Mutations in a minibinder designed against a DUF3617 domain-containing protein

The target is a bacterial DUF3617 domain-containing protein.

Target sequence: MSMMKIAAKLSVALLVTIPVNSVFAGGHMKGWEATGTQIPISSETVTGKTGSITHMKSTDIWDYSKAPEGMPRVVKATCHNTVVTNSGGSMLGGIGVCESVDPNGDVSLFYGTFGKDGVYSATMAQGTGVYEKYVGLEITGGFIGQLPDGSGIYHMTPK

Starting minibinder: MSSFRRDALDSAADYGYSEDEILDILDQLRKLKDRFKSKGGSEMEDVLKKLERVYENAAEILDNL

Here is the predicted structure of the unmutated complex.
């Protein structure tokens, strides 16, 4: 007996959204504010009937002058982004990962996603040296300027 | 992981930025600024100011080498 065919008419604006991130994860994640630049190394777009997938590798330069004390002032990262756009050019989503090697040889890895609004949300998934205590840091960023070739400048803040 | 890739990772982990790497960063930032400047418009003023700040902060690394 197909029991669910008839019941699908209820549109319920029932927000069962619990702000579950009141859980303390580390008191010193605040203060991460950074400006980043995206400088494309390579880009490949595969276009289909309903949209496109773009893979981009970039050099990203991060200005950490407003990050927590002890961070180097500027960090260079290599980033790999894969984003999906519809036929009209609007972003549907994507992923981005970055590895940074800083002026002291310390390394961080960020893993994140792009939303439909173009906002990048990321977590520091690994870190060495000064970054070890910031593993789990969550940040969000958006472009404040972007060119058609993918070059851009963005701002990251704590989530 | 190949031995070639492992050697490159070990080298990066042992050393910070060289002078040549900082100069390349500065060159890339300068080119990025020029690309935004060539697009024009007053809406680029804030972008260009932030790019100049990033450039200045990267340049300070040279002073500390």
């Amino acid at each position: 007996m197909s029991m669910m065919k008839i019941a699908a008419k209820l549109s319920v604006a029932l927000l069962v959204t619990i702000p579950v991130n009141s859980v303390f994860a580390g008191g010193h994640m605040k203060g991460w504010e950074a400006t980043g630049t995206q400088i494309p190394i390579s880009s490949e777009t595969v276009t289909g009937k309903t949209g496109s997938i773009t893979h981009m590798k970039s050099t990203d330069i991060w200005d950490y002058s407003k990050a927590p004390e002890g961070m180097p002032r500027v960090v260079k990262a290599t980033c790999h982004n894969t984003v999906v756009t519809n036929s009209g050019g609007s972003m549907l989503g994507g992923i981005g990962v970055c590895e940074s090697v800083d002026p002291n040889g310390d390394v961080s890895l960020f893993y994140g996603t792009f939303g439909k609004d173009g906002v990048y949300s990321a977590t520091m998934a690994q870190g060495t040296g000064v970054y070890e205590k910031y593993v789990g840091l969550e940040i969000t960023g958006g472009f404040i300027g972007q060119l058609p070739d993918g070059s851009g400048i963005y701002h990251m803040t704590p989530k | 992981m190949s031995s070639f890739r492992r050697d490159a990772l070990d080298s990066a982990a042992d050393y910070g930025y060289s002078e040549d790497e900082i100069l390349d960063i500065l060159d890339q930032l300068r080119k990025l600024k020029d690309r935004f400047k060539s697009k024009g418009g007053s809406e680029m003023e804030d972008v260009l100011k932030k790019l100049e700040r990033v450039y200045e902060n990267a340049a300070e690394i040279l002073d500390n080498l």

All structures and binding effects described here are model predictions, and experiments might show something different.

The first candidate introduces Y15F, V47L and A58S into the starting design, and it ranks far lower. In the starting binder, Y15 on the first helix grazes the target's G105, while V47 and A58 on the third helix rest against the target's I153 and V74. The mutations remove a hydroxyl from position 15, move the branch point of side chain 47 and place a polar group beside the target's valine. Any of these could disturb the fit, but the candidate cannot be placed reliably on the target, so its contacts are unknown. The starting design remains the current lead.

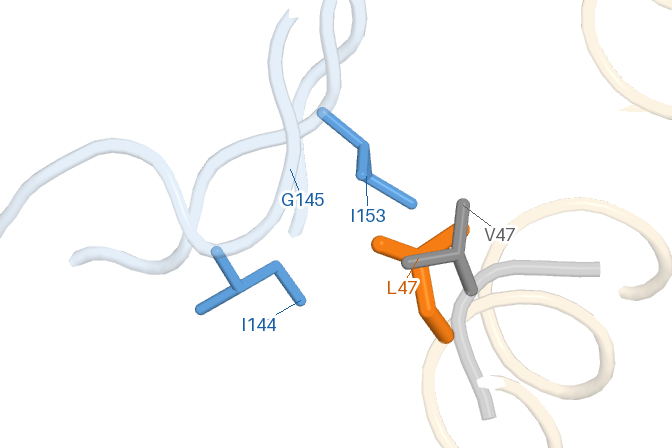
The binder's V47L is shown near target residues I144, G145 and I153, with the old side chain in gray, the new one in orange and the target's residues in blue. These views use one predicted model apiece and draw its polar contacts as dashes; only those that persist from model to model count as bonds in the text.

With L29F, L32V, R35Q and F36M, all on the second helix, the modelled interaction gets much weaker. In the current lead, L29 touches the target's T37 and I61, L32 touches T37, and F36 lies over the target's G145, Q146, L147 and G152. The binder's R35 forms a salt bridge with the target's D149. Glutamine cannot supply that charge, and methionine lacks the flat face that suits a surface rich in glycine. Both are plausible costs, although no dependable complex emerges to confirm them.

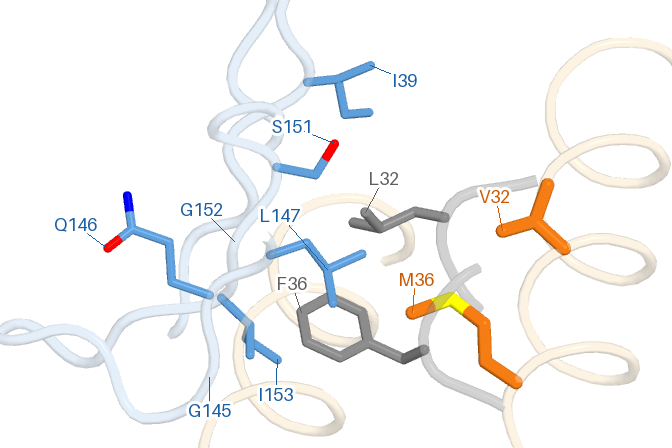
F36M and L32V are overlaid on the earlier design's pose, near target residues I39, G145, Q146, L147 and G152.

Combining A13V, L51E and V54P gives a much poorer predicted binder. The binder's A13 has no steady contact to lose, but L51 sits against the target's I153 and V54 against its T35 and D63. Glutamate would bring a charge onto a hydrophobic residue, and proline would interrupt the backbone hydrogen bonds of the third helix. Either might explain why the model finds no convincing binding position.

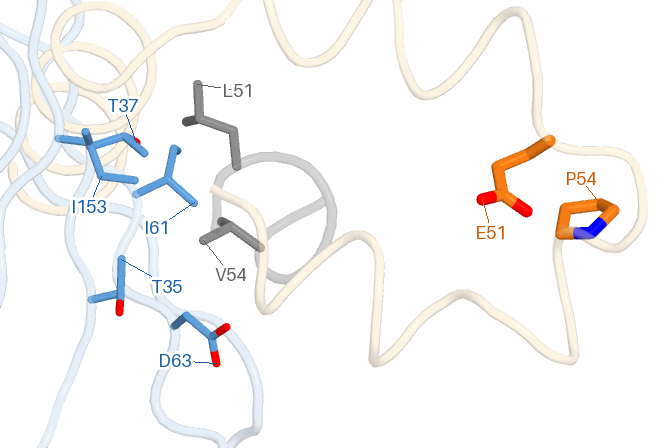
V54P and L51E are superimposed on the earlier design's pose, with target residues T35, T37, D63 and I153.

The candidate carrying Y17H, E60I and I61A ranks lower than the current lead. The binder's Y17, in the loop between the first two helices, hydrogen-bonds to the backbone of the target's K76 and V101 and lies against those residues, D102 and P103. On the third helix, E60 pairs with the target's R73 and the binder's I61 touches the target's V74. Histidine and alanine offer less surface, and isoleucine has no charge. The new pose is uncertain, and these possible losses cannot be separated.

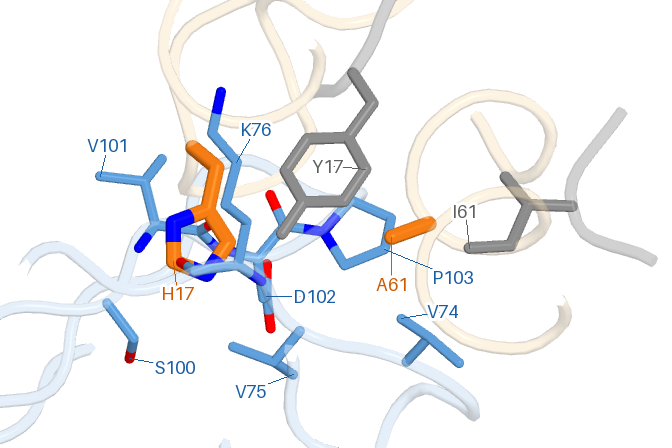
Y17H and the binder's I61A appear on the earlier design's pose, beside target residues V74, K76, V101, D102 and P103.

When F36L, K39R, R53Y and E60G are made together, the candidate ranks far lower. In the current lead, F36 and K39 both meet the target's L147, R53 only brushes its D63, and E60 pairs with its R73. Leucine would cover the target's glycines less fully than an aromatic ring, and glycine at position 60 may loosen the helix. Without a trustworthy model of the complex, both explanations remain conjecture.

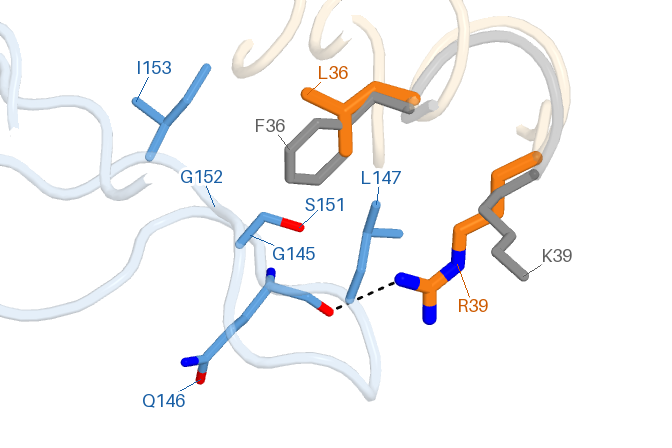
F36L and K39R are shown with target residues G145, Q146, L147 and G152.

G16L and L29M together weaken the modelled interaction. The binder's G16 lies in the loop, just within reach of the target's D102 to G105, and L29 contacts the target's T37 and I61. Glycine permits backbone turns that leucine adopts poorly, so the loop presenting Y17 may be strained. Methionine keeps position 29 hydrophobic but makes it more flexible. The placement of this candidate is too uncertain to tell which matters.

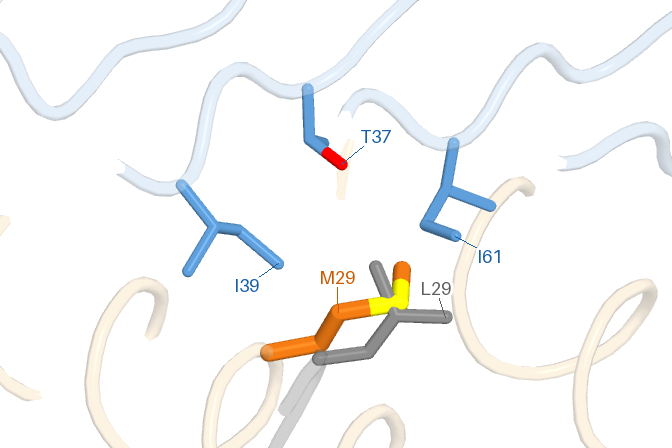
L29M is shown near the target's T37, I39 and I61.

A candidate with Y15K, Y17I and L32Q is a far poorer predicted binder. Isoleucine has neither the ring nor the hydrogen-bond donor that Y17 presents to the target around K76 and V101. Lysine adds a charge where Y15 skims the target's G105, and glutamine makes the contact with the target's T37 more polar. No reliable pose results, though the loss of an aromatic residue at position 17 is a reasonable suspect.

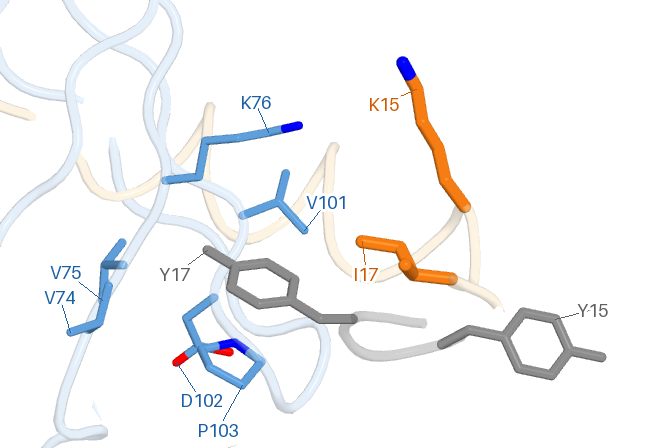
Y17I and Y15K are laid onto the earlier design's pose, near target residues K76, V101, D102 and P103.

The mutations A13T, L29Q and N57V produce a large fall in rank. In the current lead, N57 hydrogen-bonds to the target's D63, S65 and R73, L29 touches its T37 and I61, and A13 has no steady partner. Valine branches close to the backbone and may sit awkwardly in the helix at position 57, while glutamine at 29 would set an amide against the target's isoleucine. The model leaves the binding position unresolved.

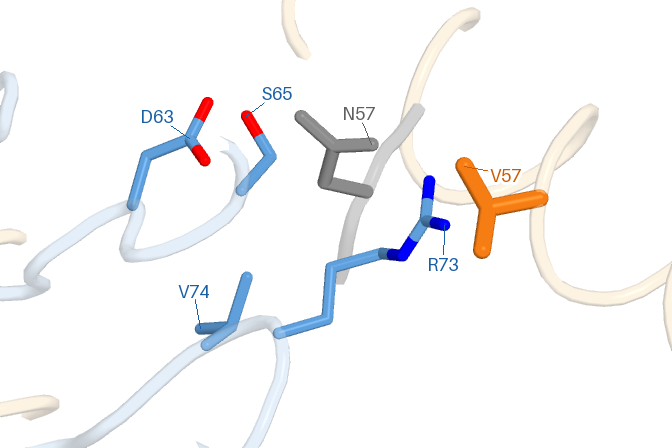
N57V is overlaid on the earlier design's pose, with target residues D63, S65, R73 and V74.

The modelled interaction also gets much weaker with L29A, L32I, L51Q and N57L. The leucines at 29, 32 and 51 present a hydrophobic face to the target's T37, I61 and I153, and the mutations shorten one, reshape another and make the third polar. N57L exchanges hydrogen-bonding groups for hydrocarbon. Thinning the hydrophobic face could account for the result, but with no credible pose the blame cannot be assigned to any one mutation.

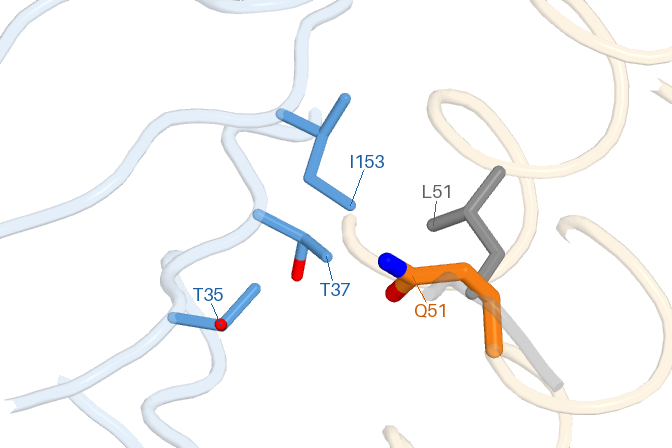
L51Q is superimposed on the earlier design's pose, near target residues T35, T37 and I153.

Introducing L32K, F36W, L51E and E60V again leaves the candidate ranked far lower. Charges replace the leucines that meet the target's T37 and I153, a larger ring must fit where F36 covers the target's G145 and G152, and position 60 can no longer pair with its R73. The complex is not predicted with any certainty. L51E recurs here in different company, which is consistent with a preference for a nonpolar residue beside I153 without proving it.

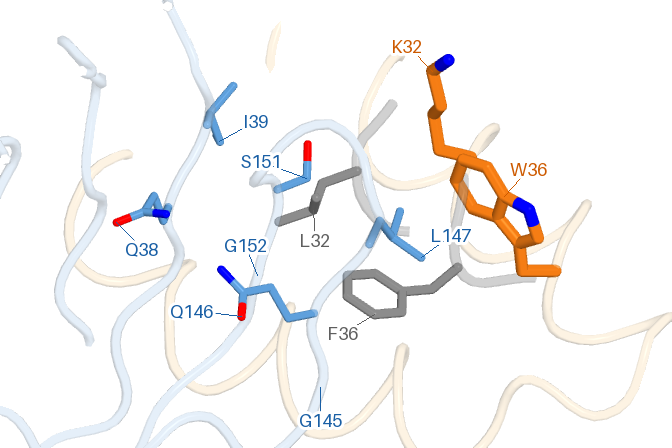
F36W and L32K appear on the earlier design's pose, beside target residues I39, G145, Q146, L147 and G152.

I25M paired with N57F makes a much poorer predicted binder. In the current lead, I25 rests against the target's I61 and K76, and methionine keeps that position hydrophobic. Phenylalanine puts a large, rigid ring where N57 fits among the target's D63, S65 and R73, so crowding is possible, although the model gives no firm pose in which to check. This candidate is set aside like those before it.

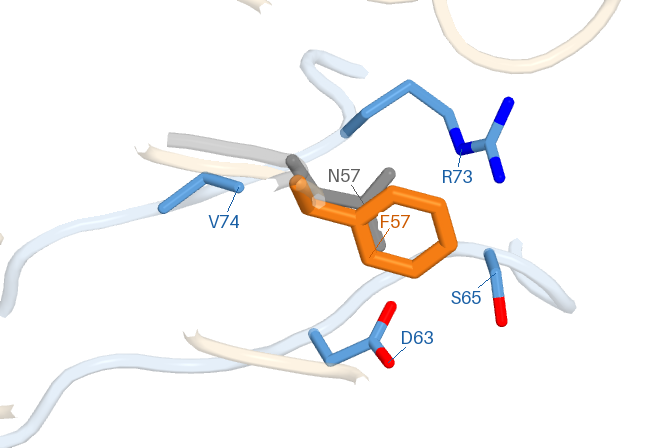
N57F is shown among target residues D63, S65, R73 and V74.

With V47I and K50R on the third helix, the modelled interaction gets stronger. Where V47 touches the target's I153, I47 reaches I144 as well, and R50 preserves the lysine's contact with I144. Elsewhere, the binder's R35 gains a contact with the target's L147. The extra carbon of isoleucine plausibly fills out this hydrophobic patch, though arginine may share the credit. Both mutations are carried forward in a new current lead.

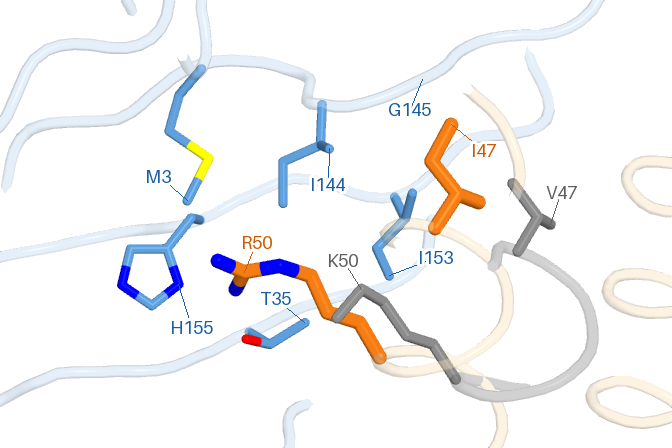
V47I and K50R are shown with target residues T35, I144, I153 and H155.

Adding L9I, A12V, Q28N and D46I to that design lowers its rank. Positions 9 and 12 on the first helix have no steady target contact before or after, N28 keeps the contact of Q28 with the target's I39, and I46 loses the faint touch of D46 on the target's I144. The binder's G16 even gains a backbone hydrogen bond with the target's P103. These contacts do not explain the decline. The new residues generally favor helices less, which may matter, and none is kept.

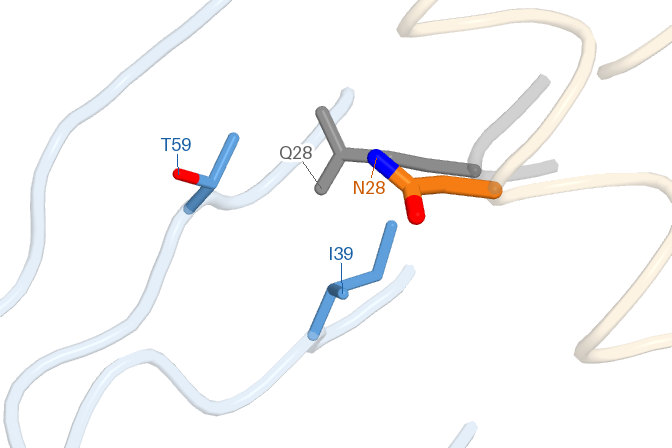
Q28N is shown near target residues I39 and T59.

The pair Y17L and R35N ranks far below the current lead. Leucine cannot reproduce the hydrogen bonds from Y17 to the backbone of the target's K76 and V101. Asparagine is short and neutral, whereas R35 stretches along the target's L147, pairs with D149 and hydrogen-bonds to S151. The candidate has no well-defined position on the target, perhaps because two anchoring side chains are removed at once.

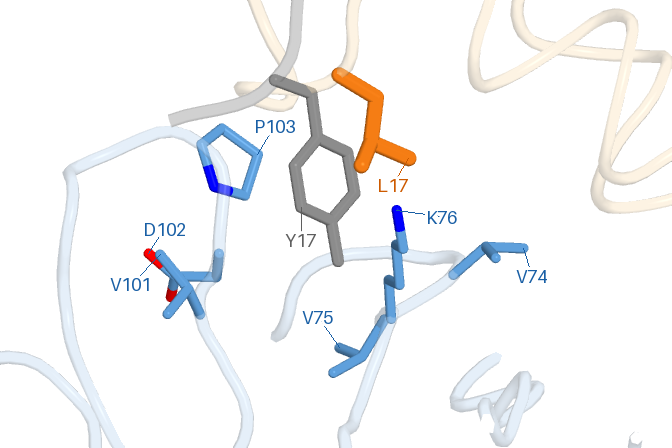
Y17L is shown with target residues V75, K76, V101, D102 and P103.

Y17W, D24E and V54I together give a much better predicted binder. W17 keeps the tyrosine's contacts with the target's V75, K76, D102 and P103 and extends to V74. Its hydrogen bonds go to the backbone of V101 and D102 instead of K76 and V101, and its own backbone bonds to P103. The broad indole, which still carries a hydrogen-bond donor, seems well suited to this mixture of nonpolar surface and exposed backbone.

Position 24 makes no steady contact in either form, and I54 retains the target's D63 while leaving T35. The binder's R50 now touches and hydrogen-bonds to that threonine, and F36 reaches the target's I153. In exchange, N57 loses its bond to the target's S65 and its packing against D63, and the binder's I61 leaves the target's V74. Tryptophan is the likeliest source of the gain, but it is not tested alone. All three mutations pass into the current lead.

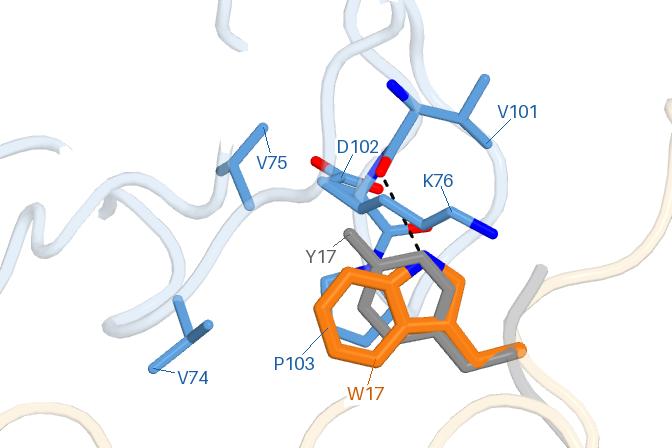
Y17W is shown with target residues V74, V75, K76, V101, D102 and P103.

The candidate that adds I25M, N57L, A58V and E60D ranks higher. M25 meets the target's I61 and K76 as isoleucine does. L57 gives up the asparagine's hydrogen bonds to the target's D63 and R73, but nestles against both residues and V74. V58 only grazes the target's I61 and V74, where alanine rests on V74, and the shorter D60 loses the salt bridge with R73. Meanwhile, the binder's R50 gains a hydrogen bond to the target's H155, its I61 returns to V74, and F36 withdraws from I153.

The polar contacts of positions 57 and 60 are therefore dispensable in this setting, perhaps because nonpolar packing compensates. I25M and N57L each occur earlier in lower-ranking candidates, a reminder that a group's result is no verdict on each member. This design becomes the current lead.

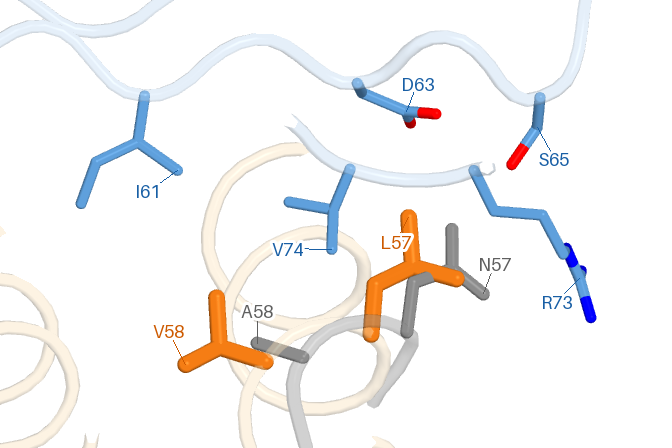
N57L and A58V are shown near the target's I61, D63, S65, R73 and V74.

With L9I and K39A, the modelled interaction gets much weaker. Position 9 again makes no steady target contact, while A39 scarcely reaches the target's L147, against which the lysine lies. I54 gains a contact with the target's T35, but W17 loses its bond to V101 and its contact with D102, and the binder's I61 parts from P103. The long hydrocarbon stem of lysine may help to seat the binder. However, L9I appears in both this decline and an earlier one, so an effect on the binder's fold is also possible. Neither mutation is retained.

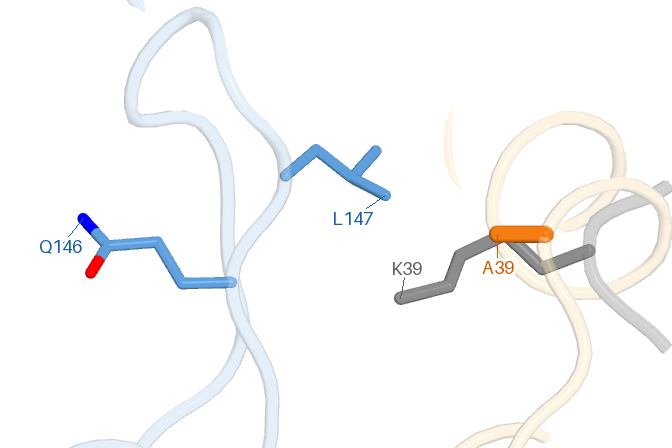
K39A is shown beside target residues Q146 and L147.

A candidate bearing Y15F, I47P, I54D and I61H ranks far lower. In the current lead, Y15 touches the target's G105, I47 its I144 and I153, I54 its I61 and D63, and the binder's I61 its V74 and P103. Proline may distort the third helix, aspartate would face the like charge of D63, and histidine is more polar than the isoleucine it replaces. These seem greater liabilities than the lost tyrosine hydroxyl, though no reliable complex is obtained.

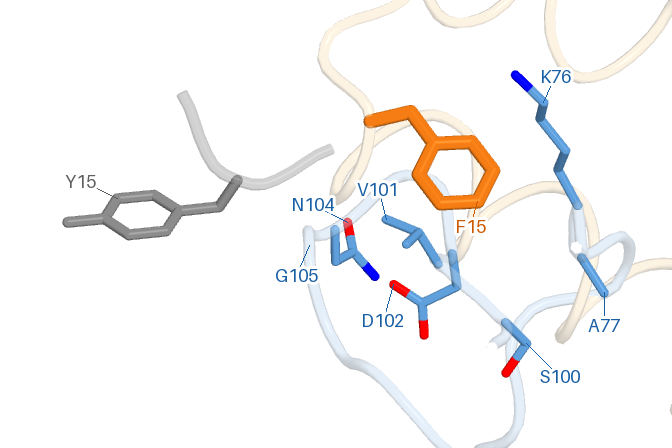
Y15F is laid onto the earlier design's pose, near target residues D102, N104 and G105.

The combination W17R, R53N, V58E and I61Q is a far poorer predicted binder. Arginine replaces the indole next to the target's positively charged K76, and glutamate and glutamine bring polar groups toward its V74. R53N removes a salt bridge with the target's D63, and shortens a side chain that bonds to S65, although it also relieves a close approach to the like-charged R73. The pose is indeterminate, plausibly because so much nonpolar surface is lost, and the current lead stands.

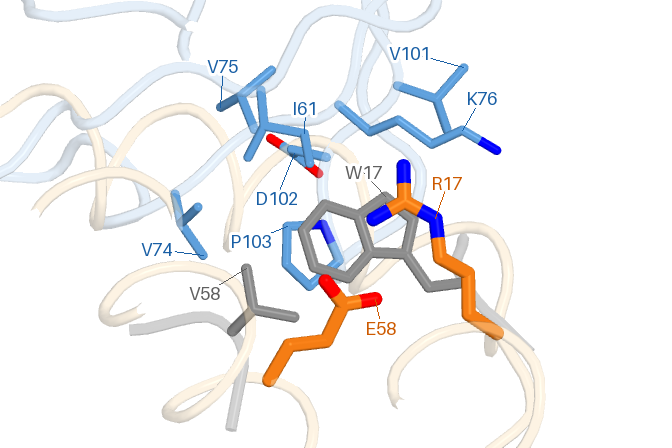
W17R and V58E are overlaid on the earlier design's pose, with the target's I61, V74, K76, V101 and P103.

The best design overall thus carries Y17W, D24E, I25M, V47I, K50R, V54I, N57L, A58V and E60D. It ranks far higher than the starting design, and its interface is predicted with confidence.

Final minibinder: MSSFRRDALDSAADYGWSEDEILEMLDQLRKLKDRFKSKGGSEMEDILKRLERIYELVADILDNL

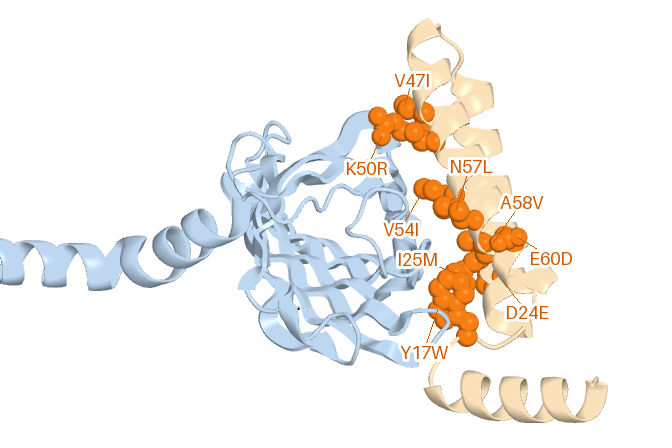
The whole final complex is shown with the target in pale blue, the binder in pale orange and the side chains that differ from the start as orange spheres.

For this target, the predictions favor two helices laid across its strands, with an aromatic anchor in a neighboring loop. That anchor, binder position 17, fares best as tryptophan, which covers the target's V74 to K76, D102 and P103 and bonds to the backbone of V101. On the second helix, the favored arrangement has hydrophobic residues at 25, 29 and 32 over the target's I61 and T37, phenylalanine at 36 over its glycines, and a long side chain at 39 against L147. On the third, it has isoleucine at 47 and leucine at 51 on the target's I144 and I153 patch, with aliphatic residues at 54, 57 and 61 along its I61, D63 and V74. Charged binder residues complete the interface, with E21 meeting the target's K76, R35 its D149, R50 its T35 and H155, and R53 its D63.

The predictions disfavor polar or charged replacements on the hydrophobic face, prolines in the third helix, smaller or non-aromatic residues at 17, and shortened side chains at 35 and 39, whereas the salt bridge from position 60 appears expendable. Because every mutation is tested alongside others, these preferences are inferences from combinations.